Mutating a nanobody against ribosomal protein uL24

The starting design is a 122-residue nanobody set against the large ribosomal subunit protein uL24 from Caulobacter vibrioides. All structures and binding outcomes here come from computer prediction, not from experiment.

Target: MAAKIKKGDRVVVLAGKDKGKQGSVLQVLPKDNRVVVEGVNMVSRHTKPTQADPQGGIKNKEAALHVSNVAVVDSNGKPTRVGFKIEGDKKVRVAKTTGEVING

Starting design: QVQLQESGGGLVQAGGSLRLSCAASGTIYKIAIMGWYRQAPGKEREFVATIPSDGTTYYADSVKGRFTISRDNAKNTVYLQMNSLKPEDTAVYYCAVWVLLEPGRLNYKLYWGQGTQVTVSS

Co-folded model of the target and the binder:
């Protein structure tokens, strides 16, 4: 399950304070089995001024969450398990609920 | 190839109500998810509500119980009914849609509306 989620996937949160929220995967942290999902697990961080952000200040950012707490969503917005199939000479991920190719 | 037309914003006093609408048009196989985001001056864009095609609704905690999202799949239109408005709801509200352009693939394209101003005075 863990290696089946990639940057750009649409996922839904399965548990916790954000249960039911959906968003795009912004980052995968494979060593930690965690992902960062747009709009999910928001935390406030105090940032110092930098050349790229000279104002700095308090910023709200997505913190990572464990992959067991998310699932890829199918075209109906429902959580799905991820399978694989061969398409041409490539192995592609598919939504098991609908057979749709994920991010292909 | 996909255009979003937002409407329904404006100036309202605290405690009042507004209803936002956003209609999607263009070459569309399926709109999997529709939603609303907002951006107040000096703040980052934040999630307000989403509604997948199955009709399940999701809300930010700050708007639960006050805002209601709905969609009309026949018209490719999403709505946000905003009740009990507060000055802190003042923001530009953006419609967002995740579109599938072809069957058989989950290659979502995200489209944003131009934004509609909501101003809540005390």
């Amino acid at each position: 399950m863990a290696a089946k989620i990639k940057k750009g996937d649409r996922v839904v949160v399965l548990a916790g304070k954000d249960k039911g929220k959906q968003g795009s995967v912004l980052q995968v942290l494979p060593k930690d089995n965690r992902v960062v999902v747009e709009g999910v697990n928001m935390v406030s961080r105090h940032t110092k001024p930098t050349q790229a952000d000279p104002q700095g200040g308090i910023k709200n950012k997505e913190a990572a969450l464990h992959v067991s707490n998310v699932a890829v969503v199918d075209s109906n917005g429902k959580p799905t398990r991820v399978g694989f199939k061969i398409e041409g000479d490539k192995k592609v991920r598919v939504a098991k609920t609908t057979g749709e190719v994920i991010n292909g | 190839q996909v255009q979003l037309q937002e409407s329904g914003g404006g100036l309202v006093q605290a405690g009042g109500s507004l209803r936002l609408s956003c209609a999607a048009s263009g070459t569309i196989y399926k709109i999997a998810i529709m939603g609303w985001y907002r951006q107040a001056p000096g703040k980052e864009r934040e999630f307000v509500a989403t509604i997948p095609s199955d009709g399940t609704t999701y809300y930010a905690d700050s708007v639960k119980g006050r805002f209601t999202i709905s969609r009309d799949n026949a018209k490719n239109t999403v709505y946000l009914q905003m009740n009990s408005l507060k000055p802190e709801d003042t923001a530009v509200y953006y419609c967002a849609v995740w579109v599938l352009l072809e069957p058989g693939r989950l290659n979502y394209k995200l489209y944003w509306g131009q934004g509609t101003q909501v101003t809540v005075s005390s």

Numbering runs sequentially along each chain, without an antibody scheme. The binder's CDR1 and CDR2 meet the target's S75–G77 turn, while its Y58 and framework F47 rest on target G20 and K21. In CDR3, W98 and Y108 lie against target R10, and L106 pairs its backbone with target V101 and N103. Each mutant is built from and compared with the parent sequence, the best design so far.

P52L/N107R may make the binder more potent than the parent sequence. In CDR2, leucine keeps the proline's contact with target G77 and also reaches K78. In CDR3, arginine only grazes target N103 and gives up the asparagine's hydrogen bond to target G104. Added packing at 52 is a plausible benefit, but the mutations are not tested separately. Both carry forward.

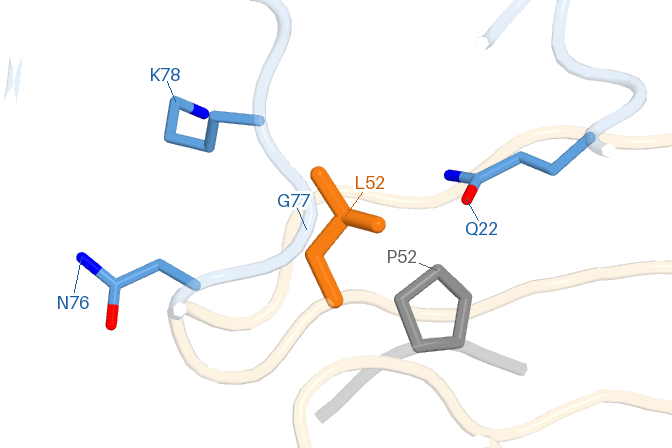
P52L near target G77 and K78, with the old side chain gray, the new one orange and target residues blue. Dashes in these pictures mark polar contacts in a single prediction; the discussion ignores those that don't recur across predictions.

Following R105K, the target is predicted to be bound less well. The CDR3 arginine forms a salt bridge with target E87 and lies against V101, whereas lysine loses the bridge and only brushes E100 and V101. Positive charge alone apparently cannot replace arginine's reach and packing, and R105 stays.

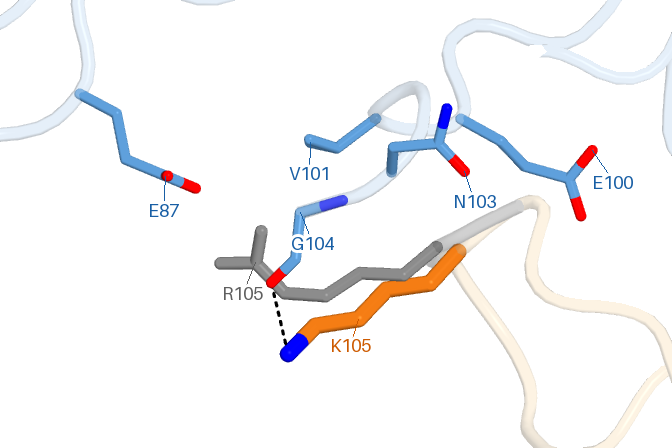
R105K near target E87, E100 and V101.

Benchmarked against the parent sequence, A32P/D54G/V99A ranks higher for predicted binding. Proline in CDR1 settles against target S75, which alanine hardly reaches. Glycine in CDR2 gives up a salt bridge to target K78, and position 99 makes no lasting contact either way. Proline may stiffen one loop while glycine lets the other turn tightly, though their shares are unresolved. All three are kept.

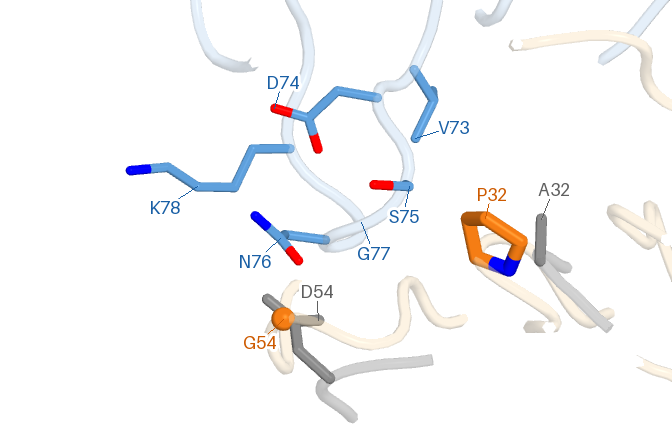
A32P and D54G beside target S75, N76, G77 and K78.

I33F may leave the binder less potent. Both CDR1 side chains sit against target Q22 and V73, so the contacts do not explain the decline, although a rigid ring might fit less comfortably. Isoleucine remains.

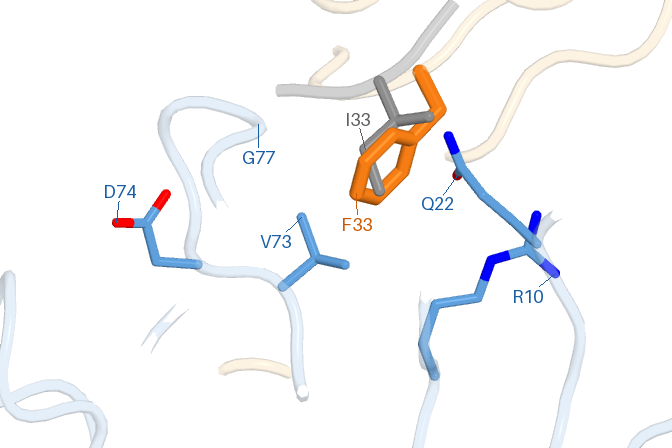
I33F near target Q22 and V73.

After P32A, the target is expected to be bound far less well. Proline rests on target S75, but with alanine no reliable complex is modelled. The starting design accommodates alanine, so this dependence seems to belong to the present background, perhaps because proline now holds CDR1 in shape. P32 is retained.

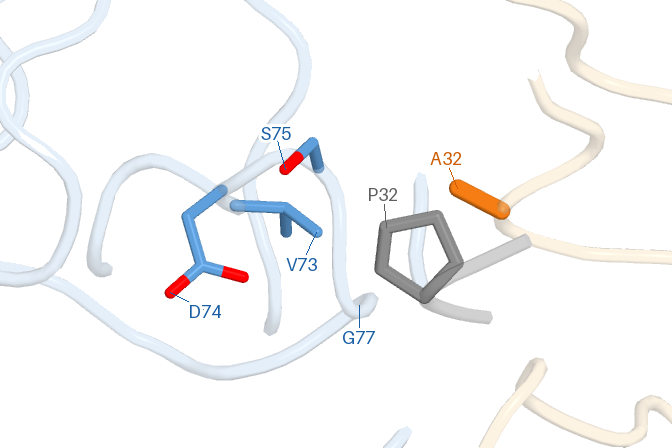
P32A beside target D74, S75 and G77.

The S53Q mutant ranks far below the parent sequence in predicted binding. The CDR2 serine hydrogen-bonds to the backbone of target N76 and G77, while glutamine merely skims S75 and N76. Its polar end probably extends too far to serve a backbone this close. Serine stays.

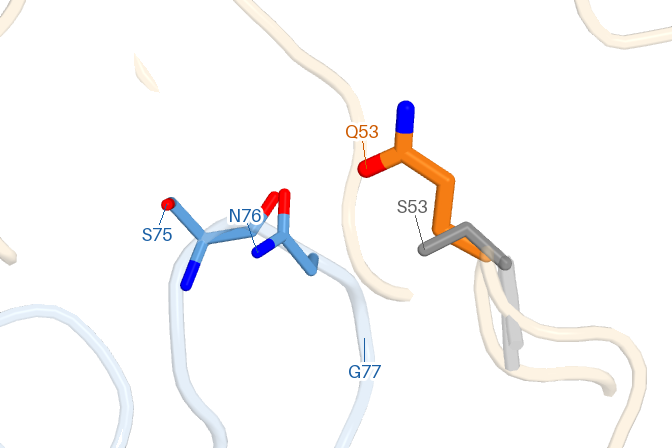
S53Q beside target S75, N76 and G77.

W98D may render the binder more potent. Tryptophan lies against target R10, whereas aspartate forms a salt bridge with it and a hydrogen bond to Q22, so complementary charge plausibly helps. Elsewhere, binder L110 reaches R10 and binder G54 gains a backbone bond to target N76, although binder G104 loses its bond to V101. D98 joins the parent sequence.

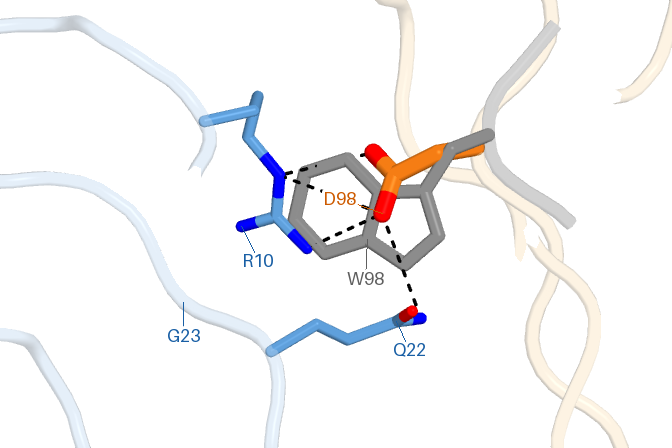
W98D near target R10 and Q22.

With K109S, the target is predicted to be bound about as well as before. Neither side chain at this CDR3 position engages the target consistently, which likely explains the indifference. The parent sequence keeps lysine.

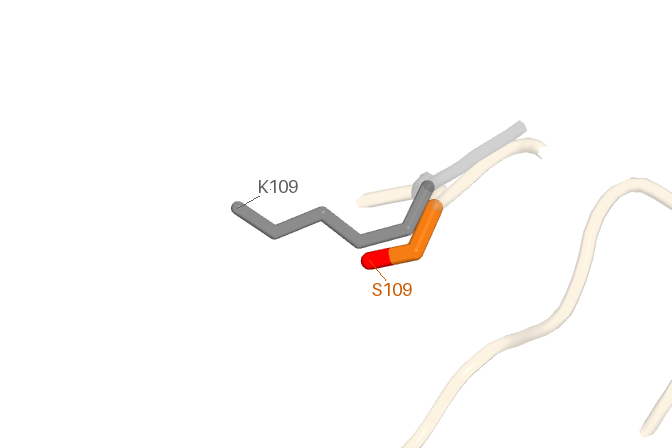
K109S, with no target residue close enough to be drawn.

Against the parent sequence, Y58G/R105L ranks higher for predicted binding. Glycine removes a CDR2 ring that rests on target K19 and G20. Leucine loses the salt bridge to target E87 but still covers target V101 and G104. Meanwhile, binder I33 reaches target R10 and binder L52 reaches V12 and Q22, suggesting that the binder settles differently on the strands. Both mutations carry forward.

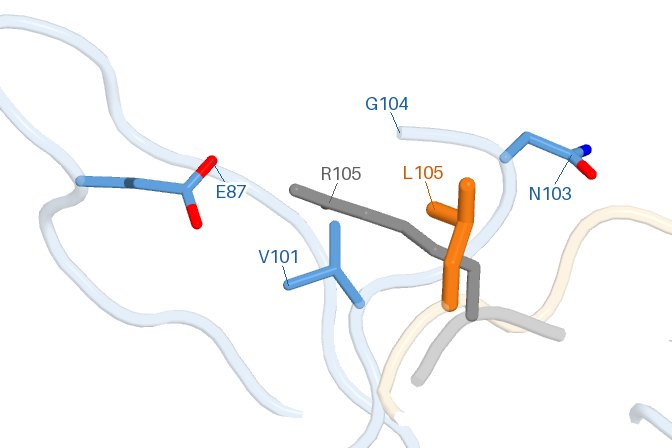
R105L near target E87, V101 and G104.

Y29F/L52F may make the binder less potent. In CDR1, position 29 loses its hydroxyl and a faint contact with target E100. Phenylalanine at 52 keeps target V12, V73 and G77 but loses Q22, and binder G54 loses its backbone bond to G77. The ring may displace CDR2, though either mutation could be responsible. Neither is kept.

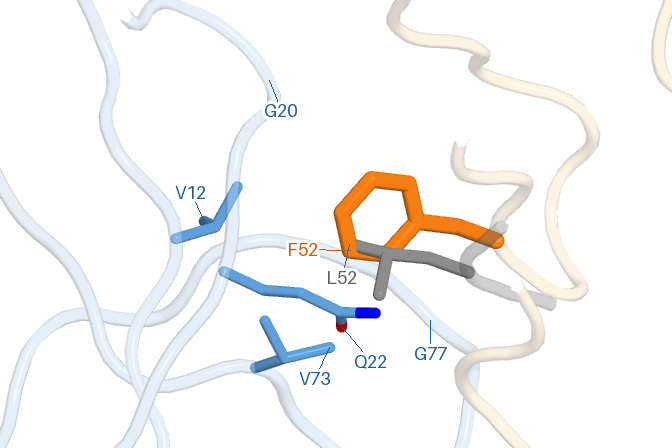
L52F among target V12, Q22, V73 and G77.

Following L105R, predicted binding is about the same. Arginine restores the salt bridge to target E87 and, like leucine, covers target V101 and G104. The bridge therefore seems optional when this packing is present, and the earlier gain from Y58G/R105L probably owes more to Y58G. Leucine stays.

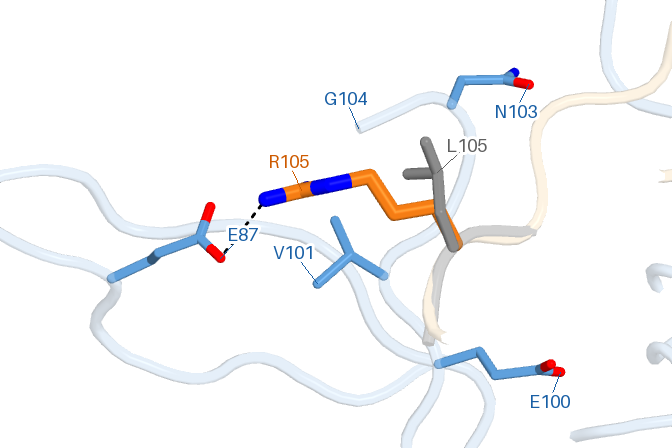
L105R near target E87, V101 and G104.

The L105P mutant ranks lower for predicted binding. Proline still meets target V101 and G104, but binder I33 loses target R10, and binder L52 loses V12 and Q22. Constraining the CDR3 backbone may shift the whole binder. The mutation is dropped.

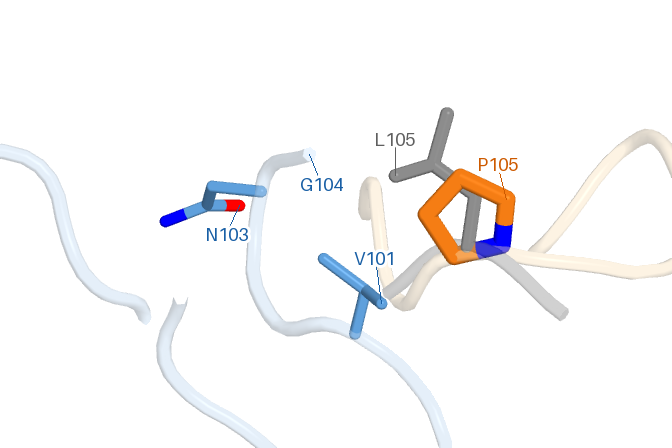
L105P near target V101, N103 and G104.

Y108K may render the binder far less potent. The CDR3 tyrosine lies against target R10 and hydrogen-bonds to the backbone of V73 and D74. Lysine offers only a backbone hydrogen bond to R10, and binder D98 loses its salt bridge. Replacing an anchoring ring with a positive charge near arginine probably unsettles this region. Y108 remains.

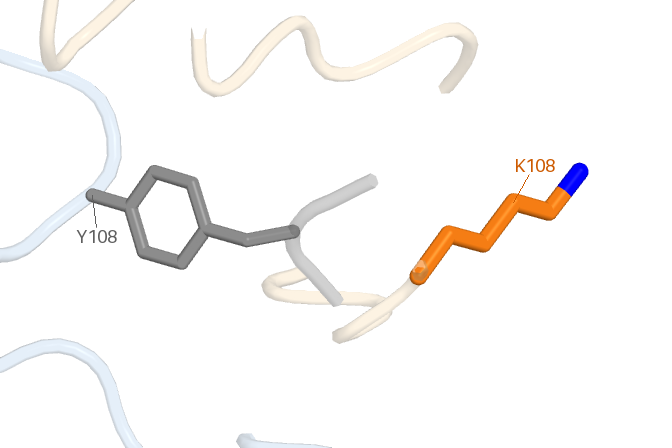
Y108K, with the old binder laid onto the new pose and no target residue close enough to be drawn.

After T50D/G54E, the target is expected to be bound far less well. In the parent's CDR2, T50 lightly touches target G20 and Q22, and G54 bonds backbone to backbone with N76 and G77. The mutant yields no trustworthy complex. Burying an acid or losing glycine's freedom to turn could each be costly, and neither mutation is kept.

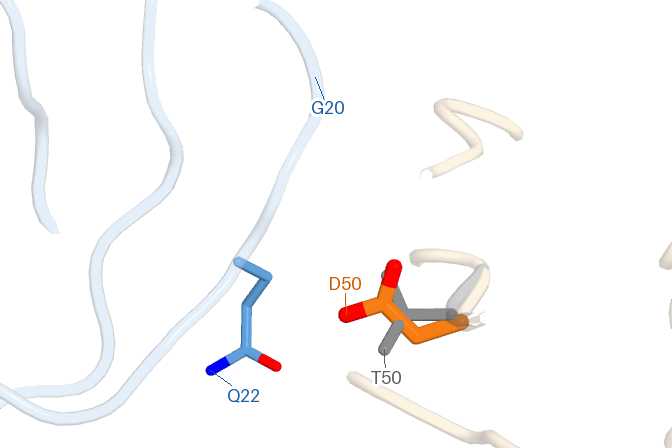
T50D near target G20 and Q22, with the mutant laid onto the earlier design's pose.

Compared with the parent sequence, D98W ranks higher for predicted binding. Tryptophan gives up the salt bridge but spreads over target R10 and Q22, and binder Y108 gains contact with V73. The opposite mutation is favored earlier, before Y58G/R105L, so the preference appears to depend on background: the binder may now sit where the large ring fits better. W98 carries forward.

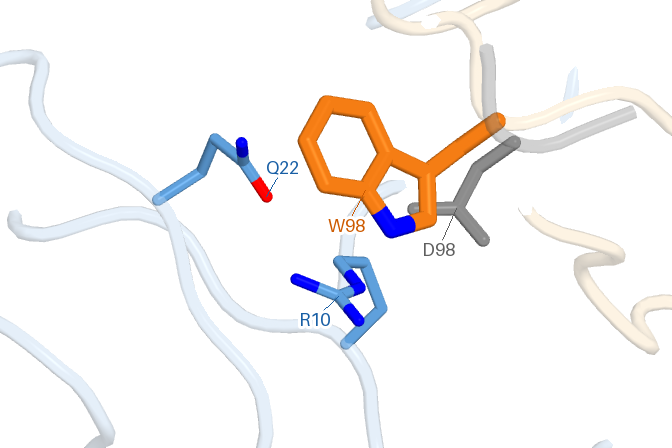
D98W near target R10 and Q22.

G58F/L100I/L105R may leave the binder far less potent. Phenylalanine puts a ring back on target G20, isoleucine keeps the CDR3 contact with S75, and arginine regains E87 but loses target G104. Binder L52 comes away from target V12 and V73, and binder T50 from Q22. Since L105R alone is neutral in an earlier background, bulk at 58 or altered branching at 100 is the likelier cause. None is adopted.

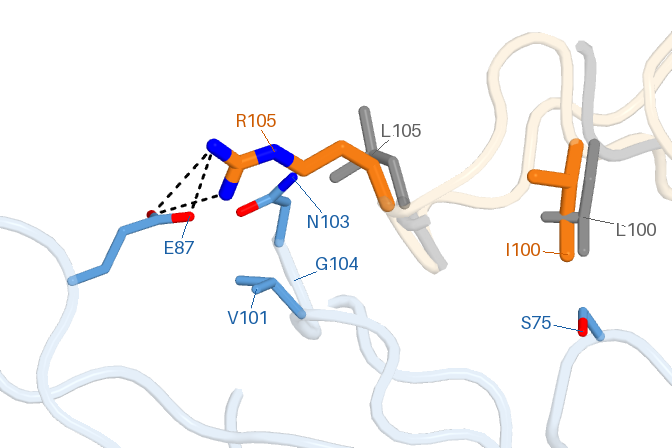
L105R and L100I near target S75, E87 and V101.

Following P32M/L106P, predicted binding is far weaker, and no dependable complex emerges. Methionine replaces the proline resting on target S75. The parent's L106 nestles against target D74, S75 and I102 and pairs its backbone with V101 and N103, a role for which proline lacks the amide hydrogen. Either mutation could suffice, and both are discarded.

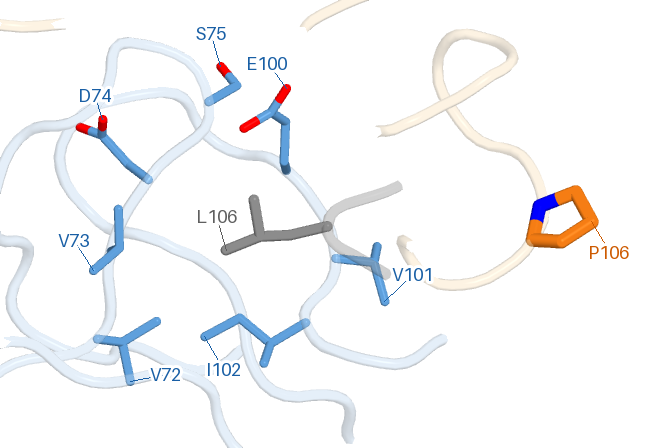
L106P near target D74, S75, V101 and I102, with the mutant laid onto the earlier design's pose.

The best design overall is the parent sequence left by D98W, which differs from the start by A32P/P52L/D54G/Y58G/V99A/R105L/N107R. Its interface is confidently modelled, and its predicted binding is far better than the starting design's.

Final design: QVQLQESGGGLVQAGGSLRLSCAASGTIYKIPIMGWYRQAPGKEREFVATILSGGTTGYADSVKGRFTISRDNAKNTVYLQMNSLKPEDTAVYYCAVWALLEPGLLRYKLYWGQGTQVTVSS

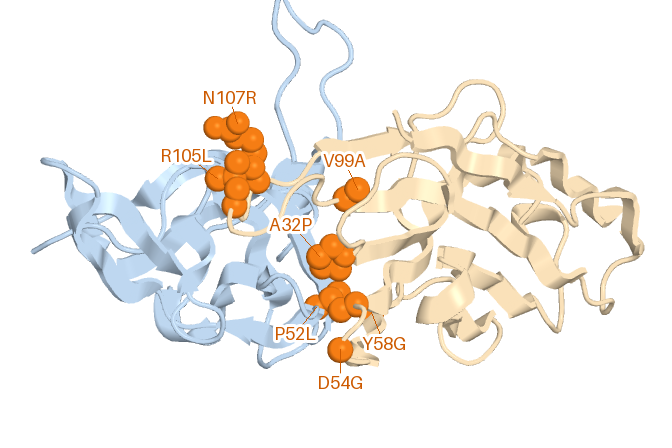
The whole final complex, with the target pale blue, the binder pale orange and side chains that differ from the start as orange spheres.

The predictions favor a binder that fits closely around the target's S75–G77 turn, with proline at binder position 32, a short hydrogen-bonding serine at 53 and glycine at 54. Over target R10, V12, Q22 and V73, they favor aliphatic side chains at binder 33 and 52, tyrosine at 108 and, in the final background, tryptophan at 98, although aspartate can also serve there. Binder 58 seems best kept small. Along target V101–G104, they favor leucine or arginine at binder 105 and a backbone free to pair at L106, with no need for the salt bridge to E87.

The predictions disfavor phenylalanine at binder 33, glutamine at 53, lysine at 105 or 108, proline at 105 and a return to alanine at 32. On the weaker evidence of combined mutations, they also discourage rings at 52 and 58, acids at 50 and 54, and proline at 106.